The target is an RNase III inhibitor, possibly a single domain of it.

Target sequence: MEIQLYRGDITTLHVDAIVNAANPSLLGGGGVDGAIHEAAGPSLLAACREVRAQRYPDGIPSGIAVATKAGALDAKWVIHTAAPNLALIKPNPKILSDCFVNSLYVAARHDAHSIAFPAIGAGAFGWEPQQVADIAHEAIERWIDTNKHISPIHKIVLVAHTDEVQAAFERAFGLDAIEEVAA

Starting minibinder sequence: DDNDPDDEEELVVAFDKRLAELVAEARRTGDVAAAEKALEAHRDKLKAEKKFPDDEIDKVFRKKMRKLKRLFQ

Predicted structure:
Amino acid sequence: MEIQLYRGDITTLHVDAIVNAANPSLLGGGGVDGAIHEAAGPSLLAACREVRAQRYPDGIPSGIAVATKAGALDAKWVIHTAAPNLALIKPNPKILSDCFVNSLYVAARHDAHSIAFPAIGAGAFGWEPQQVADIAHEAIERWIDTNKHISPIHKIVLVAHTDEVQAAFERAFGLDAIEEVAA
Amino acid sequence: DDNDPDDEEELVVAFDKRLAELVAEARRTGDVAAAEKALEAHRDKLKAEKKFPDDEIDKVFRKKMRKLKRLFQ
Repeated sequence: MEIQLYRGDITTLHVDAIVNAANPSLLGGGGVDGAIHEAAGPSLLAACREVRAQRYPDGIPSGIAVATKAGALDAKWVIHTAAPNLALIKPNPKILSDCFVNSLYVAARHDAHSIAFPAIGAGAFGWEPQQVADIAHEAIERWIDTNKHISPIHKIVLVAHTDEVQAAFERAFGLDAIEEVAA
Repeated sequence: DDNDPDDEEELVVAFDKRLAELVAEARRTGDVAAAEKALEAHRDKLKAEKKFPDDEIDKVFRKKMRKLKRLFQ
């Protein structure tokens, strides 16, 4: 298993699965969600509307992950997951952990060999970046320990779009950020 | 089997989470029969939750039980 920390724009990566820190509505939003929709183009929103119509008419529950095709992104899949919004409910670290864990299982089901994560919850949903990074580290390490012999995933990229998220991921994973994803 | 688009993705994930734990434990202990029994118990727990139809649970369960047995052949 290879884990990398990338400082940059998640929408420019070449990976099998890109995780979206999604609005629970699946209809787009600000931050990384808005950037992913803009880069993927209108087919991403159309796929999200199909997921709403067929499976989640009220939007996705926090911690659940769902896959769509990735549109114009250099990926096969976008995996949408929503953190608990701390403006609306009290923090439950288990549900944020589930955002990472469920995204890995959904990606594996779709035969992804590589996956890229933003700092899920660290933006408008109010989670502190260091808390997000610590939860991500624990969740990913536990998933690797249980899944490394049966999962197709062999590369995980943590993506930091700000200095604060970069520092949080560096501390949590014991990694240095790179500005070019290694082949 | 594992990526059948007719299978409910949330249900498949619930099974895959449990399966991964049971495989990791069986690799450590050598007790595959305990893993099979635990997977049956997981099926029964999911049925008791009433979130998914029993026939959908059984369909996914049969696929995951076959996978478990193949991994230890």

The structures and binding outcomes described here are all computed, with no laboratory measurement of affinity behind them.

The first mutant, V12E, is disfavored by the calculation relative to the starting design. Val12, in the binder's first helix, rests against the target's Arg109, and glutamate keeps that contact while adding a salt bridge. The new charge pair may be worth little because the binder's Glu9 already pairs with this arginine, and it brings more negative charge to an already acidic stretch. The starting sequence remains the working design.

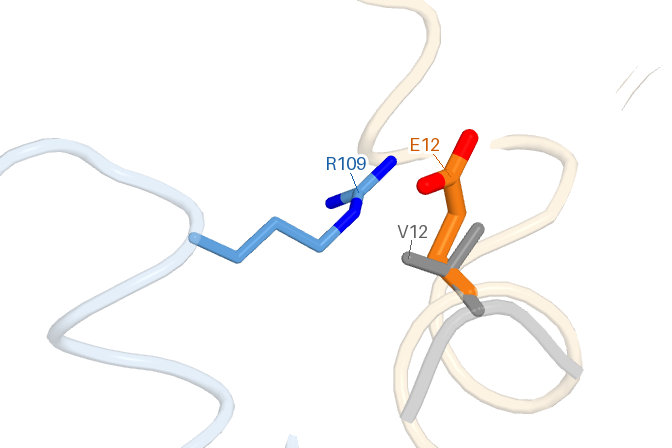
V12E beside the target's Arg109, with the old side chain in gray, the new one in orange and target residues in blue. Only one of the repeated predictions is pictured each time, with dashes for its possible hydrogen bonds; only those that persist from model to model count as bonds in the text.

V12N/A20I comes out far behind in the prediction. The mutant cannot be placed reliably on the target, so its contacts are unknown. Asparagine puts a polar group where the binder's Val12 meets the target's Arg109, and isoleucine adds branched bulk where Ala20, on the same helix, lies against the target's Tyr105. Either could disturb the fit, and neither is kept.

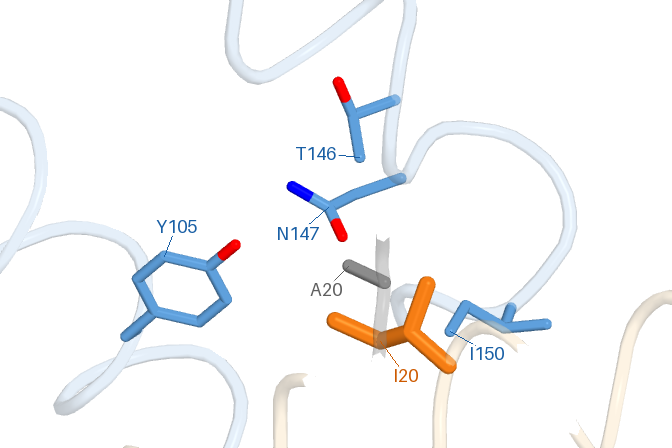
A20I with the target's Tyr105, Thr146, Asn147 and Ile150.

The calculation disfavors D16E. Aspartate and glutamate at this first-helix position both lie against the target's Tyr105 and carry the same charge. The contacts do not explain why the longer side chain fares worse, and Asp16 stays.

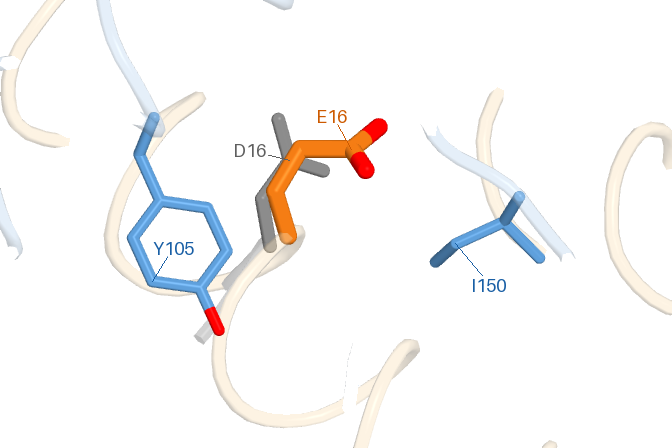
D16E near the target's Tyr105 and Ile150.

V23L comes out about level with the working design. Val23, further along the first helix, only grazes the target's Ile150, whereas the longer leucine settles against it. This fuller hydrophobic contact brings no clear predicted benefit, so valine is retained.

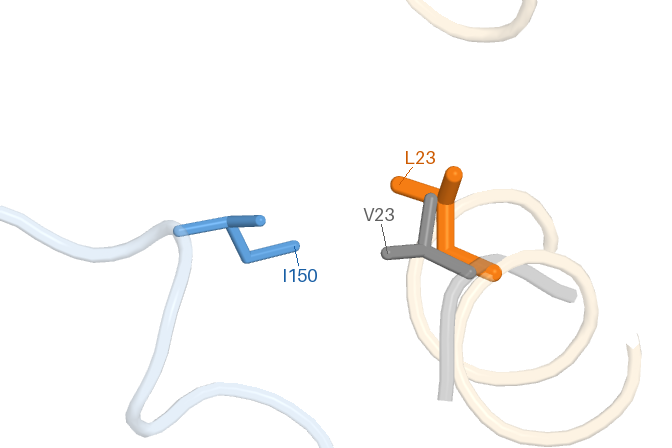
V23L next to the target's Ile150.

E9A/V23E is strongly disfavored, and the calculation finds no dependable binding position for it. In the working design, Glu9 of the first helix forms a salt bridge with the target's Arg109, hydrogen-bonds to the target's His110 and Ala67 backbone, and lies against its Val106 and Arg109. Alanine can supply none of the polar interactions. V23E meanwhile puts a charge near the target's hydrophobic Ile150, so the loss cannot be assigned to one change. Both are dropped.

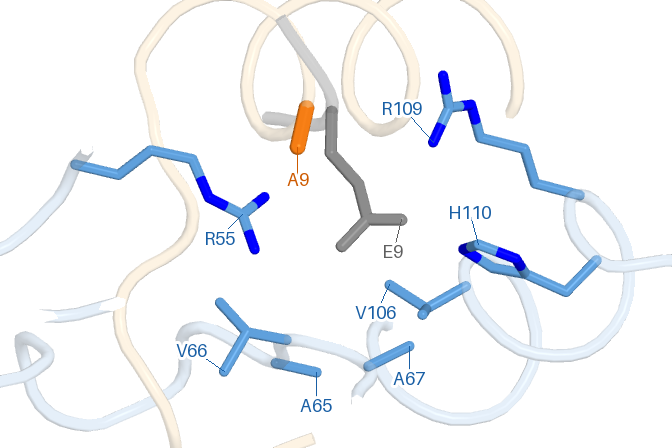
E9A, overlaid on the earlier design's pose, with the target's Arg55, Ala65, Val66, Ala67, Val106, Arg109 and His110.

P5S/K67R comes out ahead in the prediction. In the binder's N-terminal loop, serine at position 5 only brushes the target's Arg109, as proline does. In the third helix, Lys67 has no lasting contact with the target, but arginine hydrogen-bonds to the backbone of the target's Ile150. Elsewhere, the binder's Asp4 gains a salt bridge with Arg109, and its Asp16 loses contact with the target's Tyr105. Arginine's longer reach and a more flexible loop could each contribute. This mutant becomes the working design.

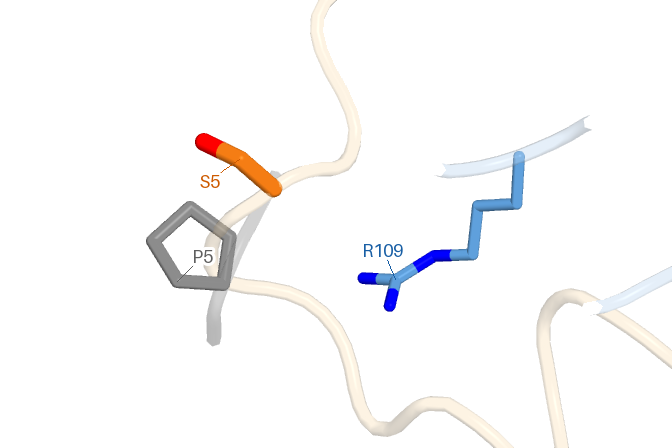
P5S beside the target's Arg109.

R27K/K45E falls behind the new working design in the prediction. Lysine at position 27 of the first helix lies against the target's His149, as arginine does, and position 45 in the second helix has no persistent target contact with either residue. Arginine's flat guanidinium group may suit the histidine ring better, or the charge reversal may affect the binder itself, but the contacts do not settle this. Neither change is adopted.

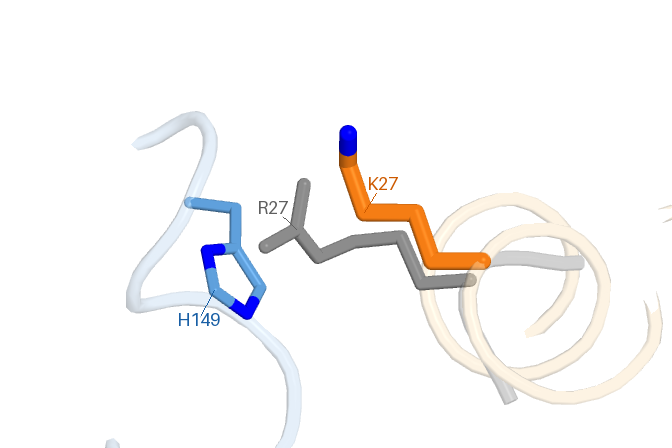
R27K against the target's His149.

S5P/R27K is likewise disfavored. The binder's Lys27 again touches the target's His149, and the restored Pro5 only skims the target's Arg109. The binder's Asp4 loses its salt bridge to Arg109, and on the target's Tyr105, the binder's Asp16 regains contact while Ala20 loses it. The Asp4 bridge thus comes and goes with Ser5, suggesting that serine helps the loop approach Arg109, although Lys27 may share in the decline. Ser5 and Arg27 stay.

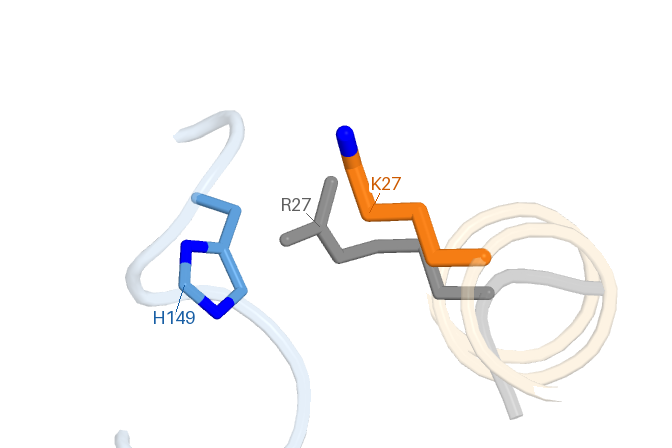
R27K, from the S5P/R27K mutant, with the target's His149.

E9K on its own comes out far behind, with no trustworthy model of the complex. It replaces the carboxylate that engages the target's Arg109, His110 and Ala67 backbone with a positive group. Lysine probably both forfeits those interactions and is repelled by Arg109. This single change shows how heavily the predicted binding depends on the binder's Glu9, which is retained.

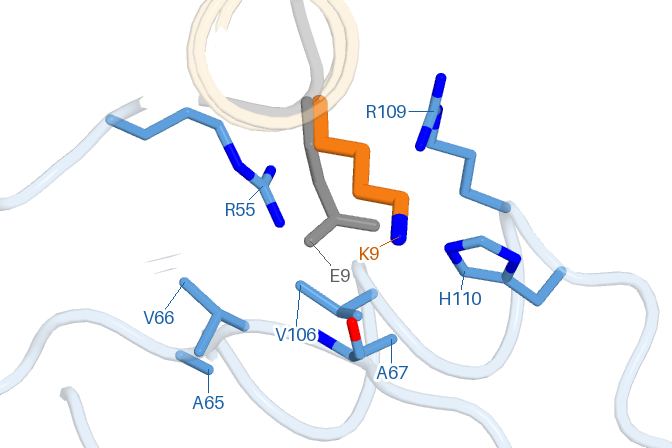
E9K, superimposed on the earlier design's pose, among the target's Arg55, Ala65, Val66, Ala67, Val106, Arg109 and His110.

The calculation favors K17R/A24H, two changes in the first helix. The binder's Lys17 hydrogen-bonds to the target's Asn102 and lies against its Tyr105. Arginine keeps both interactions and adds a salt bridge to the target's Asp98 and contact with its Val101, although it also approaches the like-charged Lys94. The binder's Ala24 scarcely reaches the target's Thr146, whereas histidine rests against Asp145 and Thr146 and hydrogen-bonds to the Asp145 backbone. Both larger side chains appear to find polar partners beyond the reach of the old ones, but their separate contributions are unknown. The pair joins the working design.

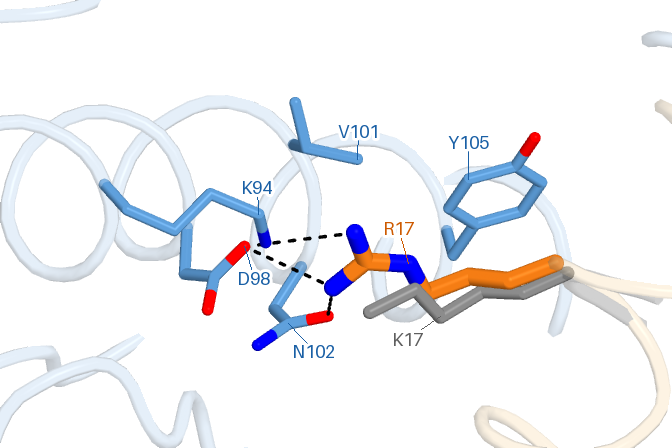
K17R with the target's Lys94, Asp98, Val101, Asn102 and Tyr105.

E10R/R67K is heavily disfavored, and its placement on the target is uncertain. In the working design, Glu10 of the first helix hydrogen-bonds to the target's Tyr56 and lies against its Ile64, while the binder's Arg67 bonds to the target's Ile150 backbone. Since the starting design has a modelled interface with Lys67, the charge reversal at position 10 is the likelier main cause, though it is not tested alone. Both changes are discarded.

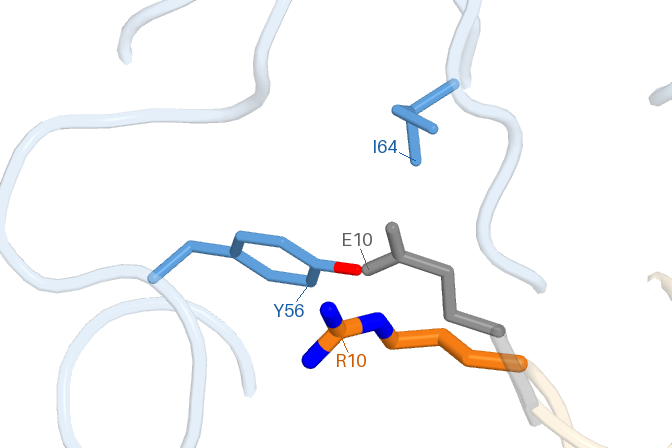
E10R near the target's Tyr56 and Ile64.

A20G comes out far behind in the prediction. The binder's Ala20 sets its methyl group against the target's Tyr105, whereas glycine loses that contact and only grazes the target's Thr146, Asn147 and Ile150. The binder's Asp16 regains contact with Tyr105, evidently without making up the loss. Glycine probably leaves a small gap at the interface and also destabilizes the helix, so alanine stays.

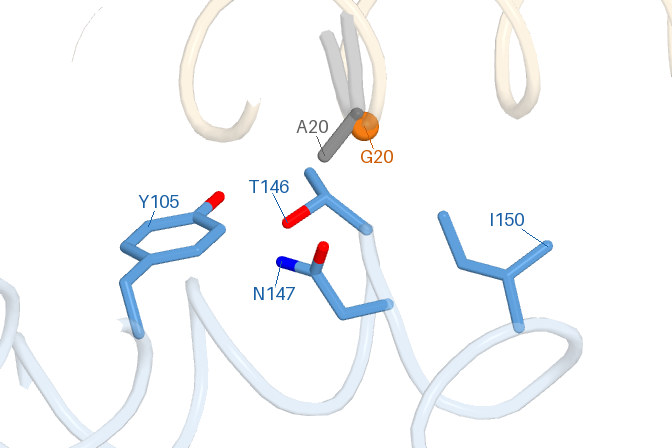
A20G among the target's Tyr105, Thr146, Asn147 and Ile150.

E8D is favored by the calculation. Glu8, in the loop just before the first helix, makes only glancing contact with the target's Arg55, but aspartate forms a salt bridge with it. The charge is unchanged, so the gain plausibly comes from a shorter, less flexible side chain holding its carboxylate in a better position. Asp8 is carried into the working design.

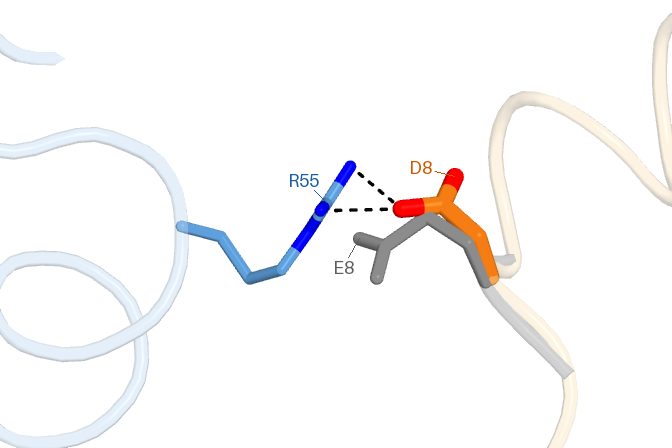
E8D beside the target's Arg55.

The prediction puts E9I/A20G far behind and yields no reliable bound arrangement. Isoleucine might still meet the target's Val106, but it cannot replace the salt bridge and hydrogen bonds of the binder's Glu9. Glycine removes the methyl group facing the target's Tyr105, a change already very costly by itself, so the cost of isoleucine cannot be separated out. Neither is retained.

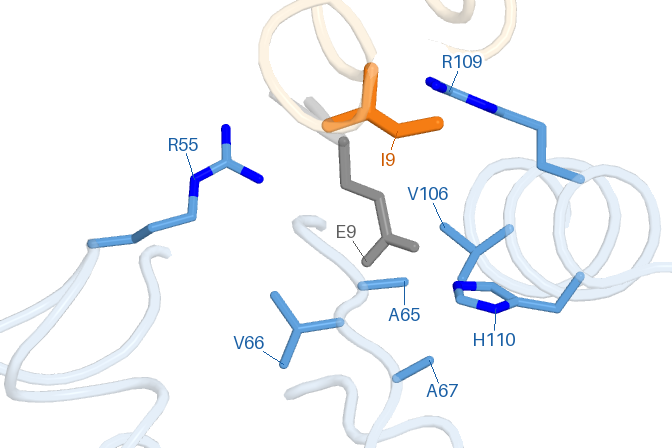
E9I with the target's Arg55, Ala65, Val66, Ala67, Val106, Arg109 and His110.

E9K/A20L is also strongly disfavored, again without a credible model of the complex. Lysine reverses the charge facing the target's Arg109, and leucine puts a much larger group beside the target's Tyr105. Because E9K alone has a similar effect, this mutant says little about whether leucine fits at position 20. The working design is unchanged.

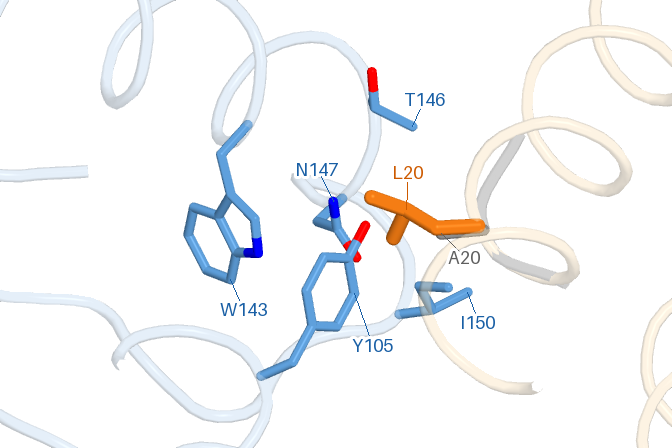
A20L, overlaid on the earlier design's pose, with the target's Tyr105, Trp143, Thr146, Asn147 and Ile150.

D7T/A20P trails the working design by a wide margin, and the calculation cannot position it with confidence. Asp7, in the binder's N-terminal loop, hydrogen-bonds to the target's Arg109 through its backbone. Threonine could in principle keep that bond but removes a nearby negative charge. Proline at position 20 lacks the backbone NH needed within a helix and may distort the segment facing the target's Tyr105. The two effects are not separated, and both changes are rejected.

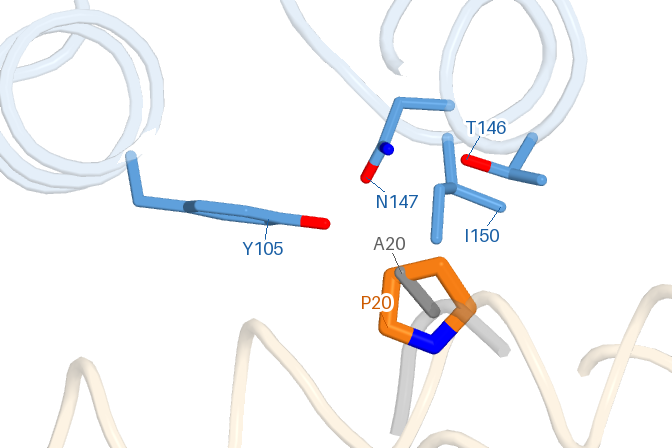
A20P near the target's Tyr105, Thr146, Asn147 and Ile150.

R17L/R67L comes out far behind in the prediction, with no well-defined binding mode. Leucine cannot reproduce the polar bonds of the binder's Arg17 to the target's Asp98 and Asn102, or that of the binder's Arg67 to the target's Ile150 backbone. Hydrophobic bulk appears to be a poor substitute at one or both sites, and the arginines are kept.

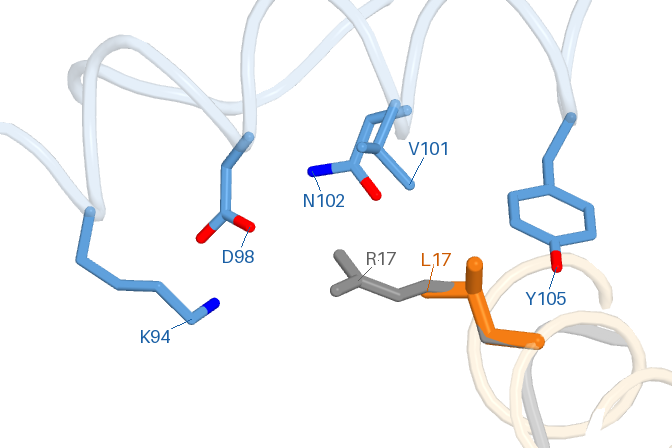
R17L, superimposed on the earlier design's pose, with the target's Lys94, Asp98, Val101, Asn102 and Tyr105.

The best design overall carries P5S/E8D/K17R/A24H/K67R. It comes out far ahead of the starting design in the prediction, and its interface is modelled with confidence.

Final sequence: DDNDSDDDEELVVAFDRRLAELVHEARRTGDVAAAEKALEAHRDKLKAEKKFPDDEIDKVFRKKMRRLKRLFQ

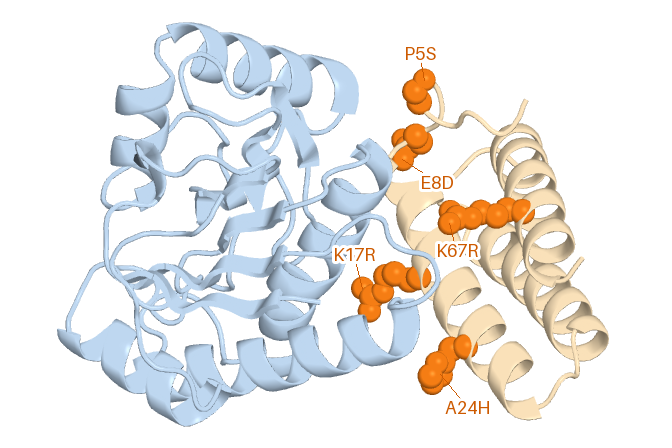
The final complex, with the target in pale blue, the binder in pale orange and the side chains that differ from the start as orange spheres.

Against this target, the predictions favor an acidic loop and first helical turn facing the target's Arg55, Arg109 and His110. The binder's Glu9 is central, supported by Asp8 pairing with Arg55, Glu10 bonding to Tyr56, and Asp4, Ser5 and Asp7 offering backbone hydrogen bonds to Arg109. Along the first helix, they favor compact nonpolar residues, with Val12 against the target's Arg109, Val13 against its Tyr105 and Val106, and Ala20 against Tyr105.

The favored designs also use larger polar side chains, although these were tested only in pairs: Arg17 for the target's Asp98 and Asn102, His24 for its Asp145 backbone, Arg27 for its His149, and Arg67 for its Ile150 backbone, with the binder's Leu71 resting against Ile150.

The calculations argue most directly against lysine at binder position 9 and glycine at 20, and less strongly against glutamate at 12 or 16. Paired changes also advise caution with other replacements of Glu9 or Ala20, a positive charge at 10, lysine at 27, and leucine at 17 or 67. An added contact does not by itself improve predicted binding, as the salt bridge at position 12 and the fuller hydrophobic contact at 23 show.